# Designing a minibinder for a bacterial tRNA-binding protein

A methionine at the very tip of the target chain offers a binder a flexible, hydrophobic side chain to gather around. It belongs to a bacterial tRNA-binding protein, whose site also includes a polar loop and a short exposed strand. All complexes described here are computer models, and every binding outcome is predicted from them rather than measured.

Target sequence: MKYAPIKNLIAFSDVEKLDVRVGVITAVSDVKKSNTLMKITVDFGEHGRSIFSGIKQERENPYEIEGKQALFVVNLPEQKMAGEISQGMLFDIGYAGKLVPF

Starting binder, 94 residues: GLSGELARAVGDDFVARFTFRSEEVSFPFNVIVRGRRIIDVVAIYPADSDADDVADEIWDRLVGVEVESPDDAERLLEEAVEAALRRWRARRRQ

Co-folded model of the target and the binder:
């Protein structure tokens, strides 16, 4: 099995289709049937969402990100993972206990 | 069928992303391996799908299983998906 190749080039107008917003992480919860997913409750000001992300193993204490801000894609169809509905996608919030500004 | 690519590999640890496609369904899976052992299989499927039992069965079959390589993980995943879909299809006929 090989590393994924770089995908085909896209136009900037394709990037502009993503609705990316800053959200505040208000709660982080464990996911029953996953060793890698955490449920992230996110406040966007006018509404909140539950977003699932594979960040459990990125740092010693996955709950330390509560209160932090990050960038999220909010215009994706709702999807299930581990039996739960995810309402968006976290881009990234760092690895090994260090948060990376976005 | 099943197709897959490595997202990350360091030593015995890797993350492989697979997509299973059939006439009925198309599901991406992330298979996460630490220390030559599958620690998680994350299926991502539409919110209105009745695929929860399929995803749970694949998780139950694979988590904890030792693997020698990403190709070994691909083979195991393909076998698990085919078995789970066979059972899912049989339930829908009855």
């Amino acid at each position: 099995m090989k590393y994924a190749p770089i995908k085909n080039l896209i136009a900037f107008s394709d990037v502009e289709k993503l609705d990316v917003r800053v959200g505040v992480i208000t709660a982080v919860s464990d996911v029953k049937k996953s060793n890698t997913l955490m449920k992230i409750t996110v406040d966007f000001g006018e509404h909140g969402r539950s977003i699932f992300s594979g960040i459990k193993q990125e740092r010693e204490n996955p709950y330390e990100i509560e209160g932090k801000q990050a960038l999220f894609v909010v215009n994706l169809p709702e999807q299930k993972m581990a039996g739960e509905i995810s309402q968006g996608m976290l881009f990234d919030i760092g690895y090994a206990g260090k948060l990376v500004p976005f | 069928g099943l197709s897959g690519e490595l997202a990350r590999a360091v030593g015995d640890d890797f993350v492989a992303r697979f997509t299973f496609r059939s006439e009925e369904v198309s599901f991406p899976f992330n298979v996460i391996v630490r220390g030559r052992r599958i620690i998680d299989v994350v299926a991502i499927y539409p919110a209105d799908s009745d695929a929860d039992d399929v995803a749970d069965e694949i998780w139950d079959r694979l988590v904890g299983v030792e693997v020698e390589s990403p190709d070994d993980a691909e083979r195991l995943l393909e076998e698990a998906v085919e078995a789970a879909l066979r059972r899912w299809r049989a339930r829908r006929r009855q």

Each trial alters the current lead, meaning the best design so far, and its substitutions carry forward only if the variant takes the lead. Residues are the binder's unless identified as the target's.

## Trial 1

What does L6V+I44D+A47S+W59F do to the starting design?

Prediction: It is predicted to be strongly deleterious, and no reliable complex emerges. Leu6 originally lies against target Met1 and Tyr3, Ile44 against target Gln79 and Met81, Ala47 against target Glu78, and Trp59 against target Lys33. Shrinking two hydrophobic side chains and placing a charge beside a methionine could each be costly.

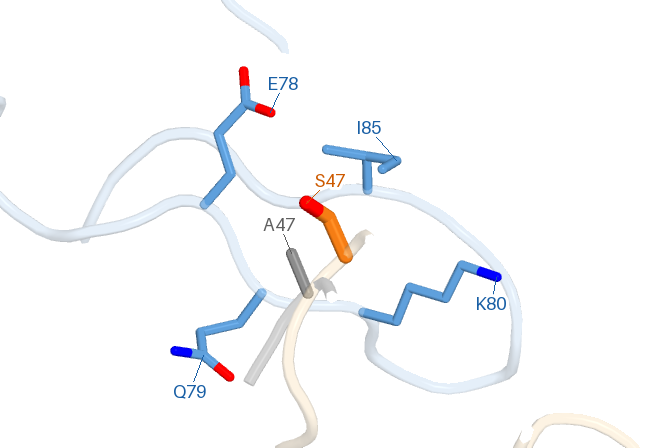
A47S near target Glu78, Gln79, Lys80 and Ile85, with the old side chain gray, the new one orange and target residues blue. Here and below, any dashes link polar atoms that lie close in one sampled model; the discussion ignores those that don't recur across predictions.

## Trial 2

How does D40H+D56F, in the fourth strand and first helix, fare?

Prediction: Predicted affinity is far lower, with the binder's placement uncertain. Asp56 only grazes target Lys33, but Asp40 hydrogen-bonds to target Ser34 and Thr36 and to the backbone of target Asn35 and Thr36. A compact carboxylate suits this cluster of donors, and a histidine ring probably cannot match it, although Phe56 may also contribute.

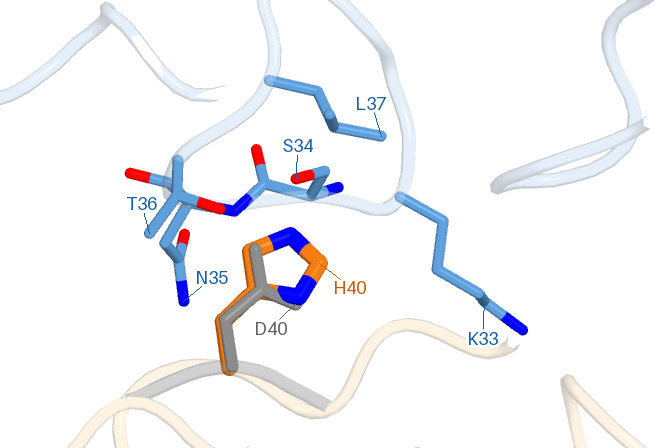
D40H laid onto the earlier pose, beside target Lys33 through Leu37.

## Trial 3

What follows from R8I+Y45T+W59Y+D71W?

Prediction: The set is predicted to be deleterious. Trp71 loses the hydrogen bond from Asp71 to the backbone of target Met1, and Ile8 gives up faint contacts with target Tyr3 and Tyr95. The first strand also loses contacts with target Met1, Lys2 and Ala4. Thr45 keeps the backbone bond to target Lys80 but lacks the tyrosine's packing, while Tyr59 still meets target Lys33.

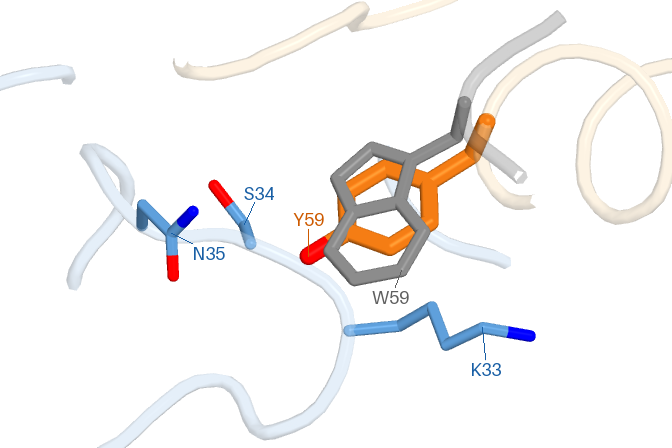
W59Y beside target Lys33, Ser34 and Asn35.

## Trial 4

How does the design respond to E5V+A9S+R17E+D53A?

Prediction: Predicted affinity is higher, and this variant becomes the current lead. Val5 rests on target Ala4 as Glu5 did, Ser9 loses a backbone hydrogen bond to target Tyr3, and positions 17 and 53 make no lasting target contact. These contacts do not explain the gain. Valine's preference for strands may help, but no substitution is isolated.

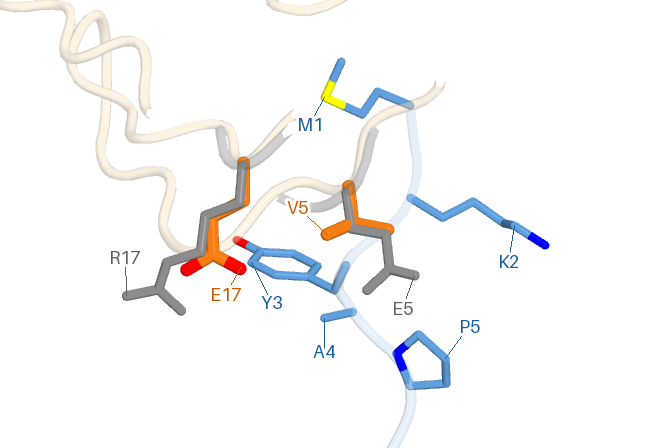
E5V and R17E, shown with target Met1 through Pro5.

## Trial 5

What is the effect of A7G+R8H in the first strand?

Prediction: The pair lowers predicted affinity. In the current lead, Arg8 hydrogen-bonds to the backbone of target Pro101 and lies against that proline and target Phe102. The shorter histidine does neither. Gly7 loses a light touch on target Tyr3, and its flexibility may loosen the strand, whose Val5 and Leu6 also shed contacts.

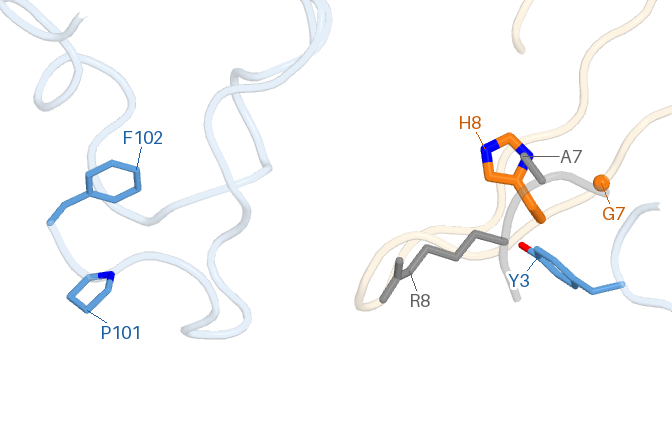
R8H and A7G with target Tyr3, Pro101 and Phe102.

## Trial 6

What does E74I do in the second helix?

Prediction: It is predicted to be deleterious. Both side chains sit against target Met1, so the contacts leave the loss unexplained. Glutamate may be preferable because it favors a helix more than the branched isoleucine does, while still offering methylene groups to the methionine.

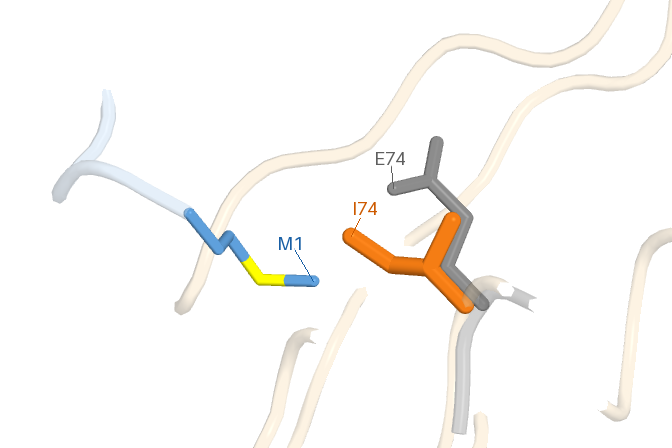
E74I beside target Met1.

## Trial 7

How does D71N, in the same helix, compare?

Prediction: It is predicted to be neutral, so the current lead stands. Asn71 preserves the hydrogen bond to the backbone of target Met1, suggesting that this position needs a small polar group more than a negative charge.

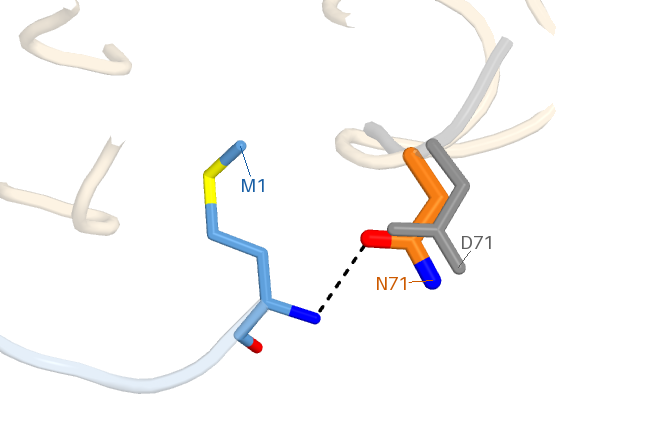
D71N beside target Met1.

## Trial 8

What happens with G4W+I32Q+D40N+D71F?

Prediction: Predicted affinity falls sharply, leaving no dependable binding mode. Phenylalanine cannot make Asp71's side-chain bond to target Met1, and tryptophan adds bulk where Gly4 skims that residue. Around target Thr36, Ile32's nonpolar surface turns polar and Asp40 loses its charge. Any of these could contribute.

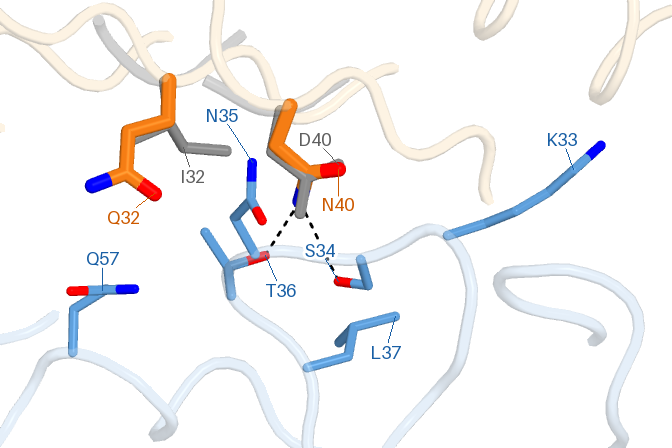
D40N and I32Q with target Lys33 through Leu37 and Gln57.

## Trial 9

Where does D13Q+W59Y leave the design?

Prediction: Predicted affinity is lower. Tyr59 still lies along target Lys33 but loses tryptophan's hydrogen bond to its backbone. Gln13 leaves target Phe102 and only brushes target Gln57, while the first strand loses contacts with target Met1, Lys2 and Ala4. New contacts with target Asn35 and Ile85 apparently do not compensate.

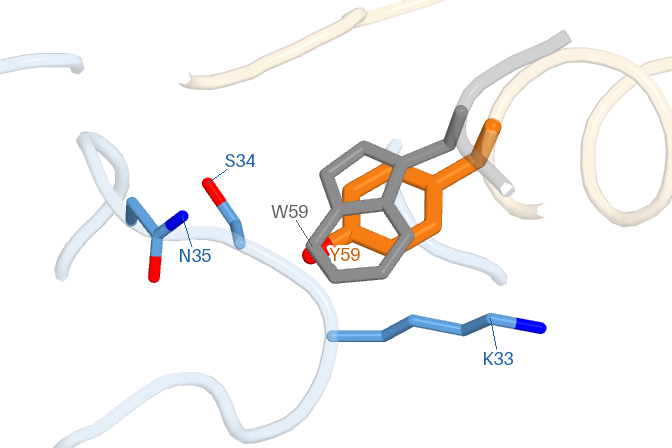
W59Y with target Lys33, Ser34 and Asn35.

## Trial 10

What comes of exchanging acidic side chains in D40E+E74D?

Prediction: The exchange is predicted to be deleterious. Glu40 retains aspartate's hydrogen bonds to the target loop, whereas the shorter Asp74 no longer reaches target Met1. Val5 and Leu6 lose contacts nearby. The visible losses thus cluster at the target's N-terminus, though a cost from Glu40 cannot be excluded.

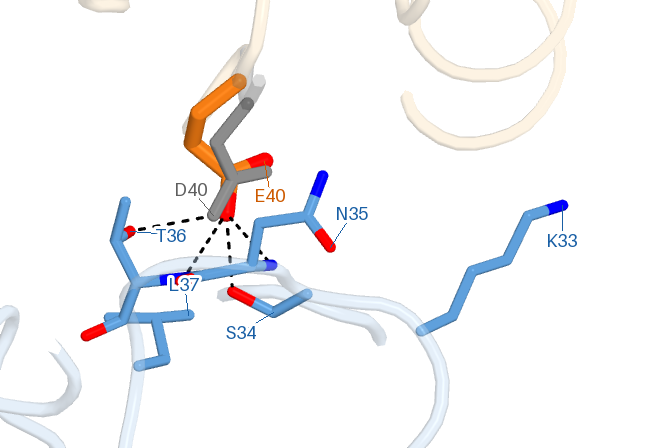
D40E beside target Lys33 through Leu37.

## Trial 11

How does V5K+R34G, in the first and third strands, fare?

Prediction: Predicted affinity is much lower, and the model cannot place the binder reliably. In the current lead, Val5 touches target Ala4 and Arg34 hydrogen-bonds to target Gln57. Glycine removes that side chain and may destabilize the sheet, while lysine brings charge to a nonpolar contact.

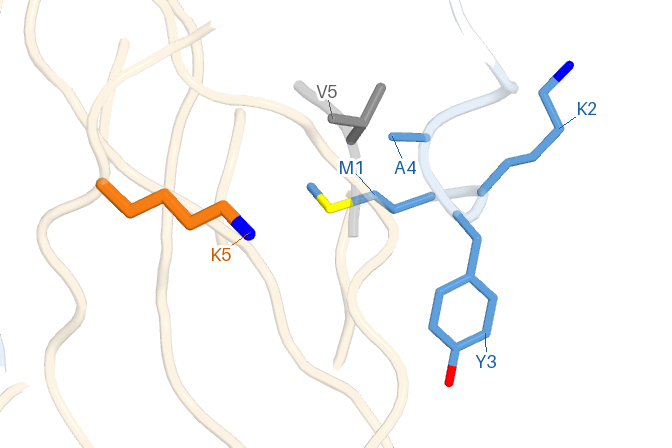
V5K laid onto the earlier pose, beside target Met1 through Ala4.

## Trial 12

What does S9A+V10E+G35D+P46S do?

Prediction: The set is predicted to be neutral and is not kept. Ala9 skims target Tyr3, Glu10 target Lys98 and Leu99, and Ser46 target Glu78 through Lys80, while Asp35 has no stable partner. Such marginal contacts may explain the tolerance. Ala47 loses its backbone bond to target Glu78 without an evident net cost.

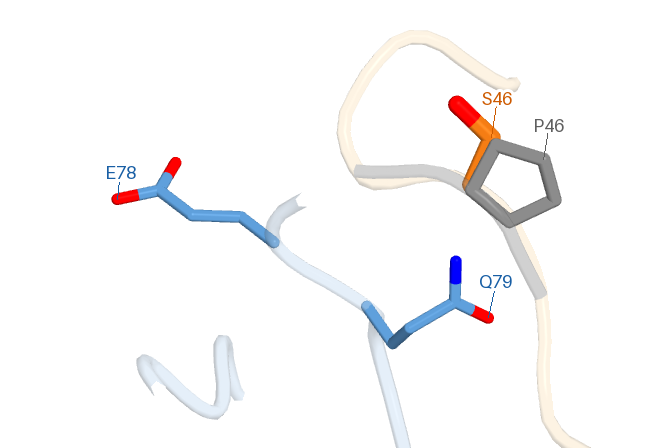
P46S near target Glu78 and Gln79.

## Trial 13

What results from D56E+E74N, one substitution in each helix?

Prediction: The pair is predicted to be deleterious. The longer Glu56 forms a salt bridge with target Lys33, but Asn74 loses target Met1, the binder shifts, and Val5 and Leu6 give up contacts. Every replacement of Glu74 so far accompanies a loss, suggesting that its reach and helix preference both matter.

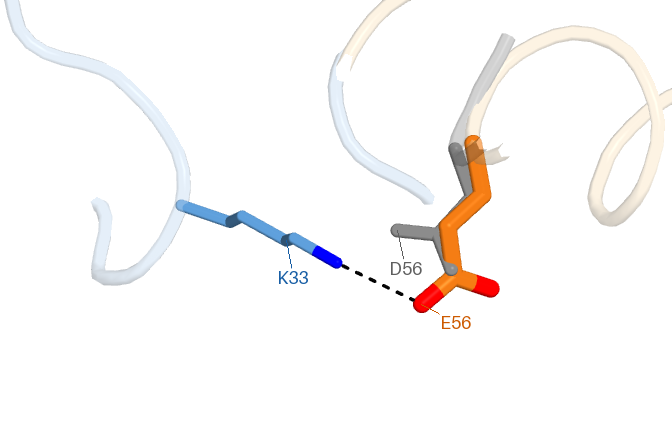
D56E beside target Lys33.

## Trial 14

How does the current lead respond to L6P+D13S+V33T+D40Y?

Prediction: Predicted affinity drops steeply, with no convincing complex. Leu6 pairs with the backbone of target Lys2 and Ala4, and proline lacks the amide hydrogen that full pairing requires. Tyrosine is probably too bulky for Asp40's place against the target loop. Any effects at position 13, beside target Phe102, or the noncontacting position 33 are hidden.

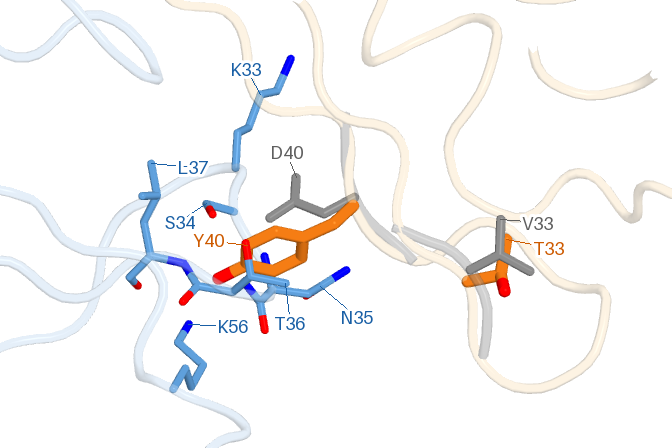
D40Y and V33T laid onto the earlier pose, with target Lys33 through Leu37 and Lys56.

## Trial 15

What is the effect of V33A+D40E+D52Y+D60E?

Prediction: It is predicted to be strongly deleterious, and the bound arrangement is uncertain. Tyrosine cannot replace Asp52's salt bridge to target Lys80. The glutamates lengthen side chains already fitted to the target, Asp40 at its loop and Asp60 at its Lys33, while Ala33 may weaken the binder's own fold. Their shares of the loss are unknown.

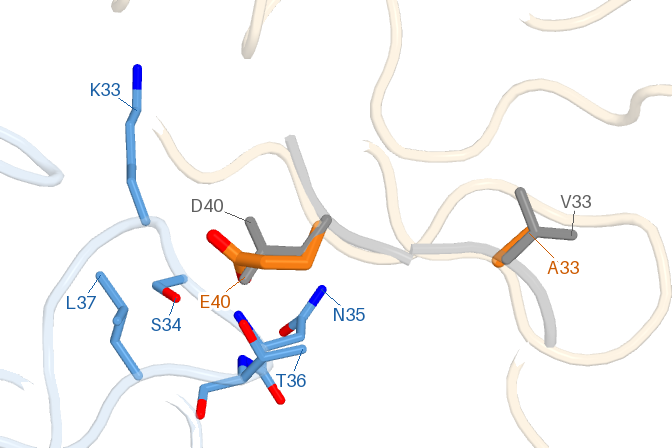
D40E and V33A laid onto the earlier pose, with target Lys33 through Leu37.

## Trial 16

What does the loop substitution A47S do alone?

Prediction: Predicted affinity is essentially unchanged, and Ala47 stays. Serine trades packing and a backbone bond with target Glu78 for contact with target Ile85. This tolerance suggests that the loss in trial 1 comes from the other substitutions.

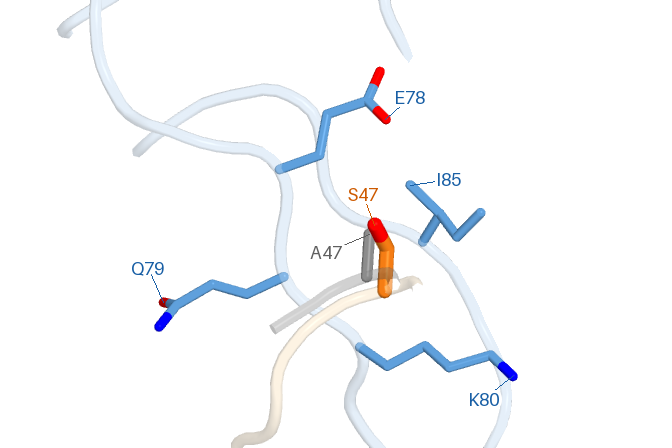
A47S with target Glu78, Gln79, Lys80 and Ile85.

## Trial 17

What does D13S do alone in the second strand?

Prediction: It is predicted to be beneficial and joins the current lead. Serine touches target Phe102 as aspartate did, and Arg34 loses its bond to target Gln57, so no new contact accounts for the gain. A small, uncharged side chain may suit the aromatic ring better, whereas the longer glutamine of trial 9 loses that contact.

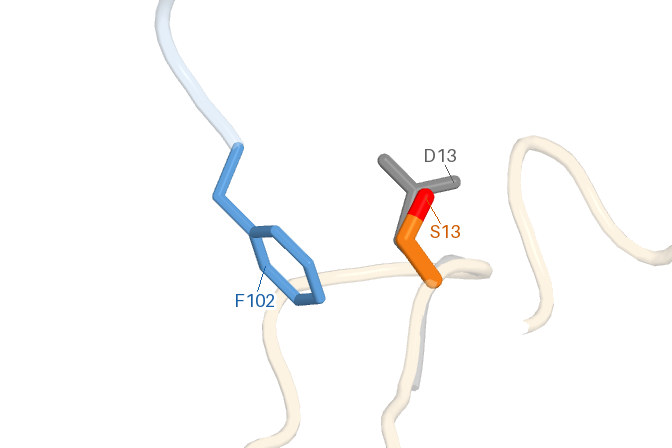
D13S beside target Phe102.

## Trial 18

How does T19S+I44T, in the second and fourth strands, compare?

Prediction: Predicted affinity is higher, and both substitutions are kept. Thr44 holds on to target Gln79 but loses target Met81, and position 19 stays off the interface, so the contacts offer no clear reason. Threonine keeps isoleucine's strand-friendly branching and may suit the polar glutamine without the charge introduced in trial 1, but Ser19 could also be responsible.

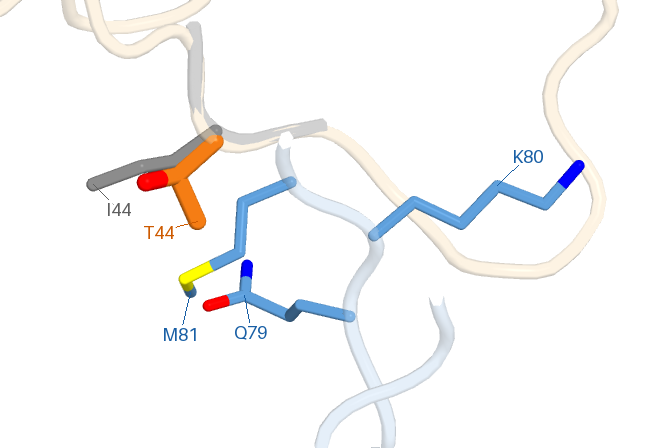
I44T beside target Gln79, Lys80 and Met81.

## What this target wants from a binder

The best design is that of trial 18, carrying E5V+A9S+D13S+R17E+T19S+I44T+D53A. Its predicted affinity is far higher than the starting design's, and its interface is modeled with confidence.

Final sequence: GLSGVLARSVGDSFVAEFSFRSEEVSFPFNVIVRGRRIIDVVATYPADSDADAVADEIWDRLVGVEVESPDDAERLLEEAVEAALRRWRARRRQ

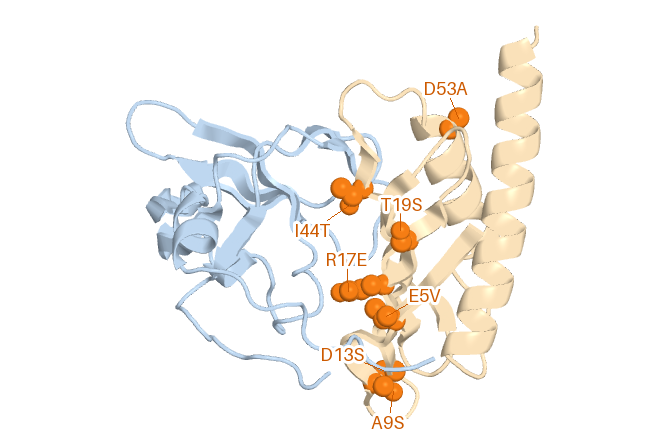
The final complex, with the target pale blue, the binder pale orange and side chains that differ from the start as orange spheres.

At the target's N-terminus, the predictions favor backbone pairing through Leu6 and a cradle for target Met1 formed by Leu6, Ala16, Phe18, Pro70 and Glu74. Position 71 suits a small hydrogen-bonding residue, aspartate or asparagine. Around target Phe102, they favor a small, neutral Ser13 alongside Arg8, Val10 and Val15.

At the target's polar loop, they favor Asp40, flanked by nonpolar Ile32, Ile39 and Val42. Every variant replacing Asp40 fares worse, although none changes it alone. Target Lys33 and Lys80 each receive an aromatic ring and an acid: Trp59 with Asp60, and Tyr45 with Asp52. Tyr45 also pairs with the target strand, next to an uncharged, branched Thr44.

The predictions disfavor shorter or branched replacements for Glu74. Combined substitutions also argue against bulky rings at positions 40 and 71, new proline or glycine in the contacting strands, and smaller rings at position 59.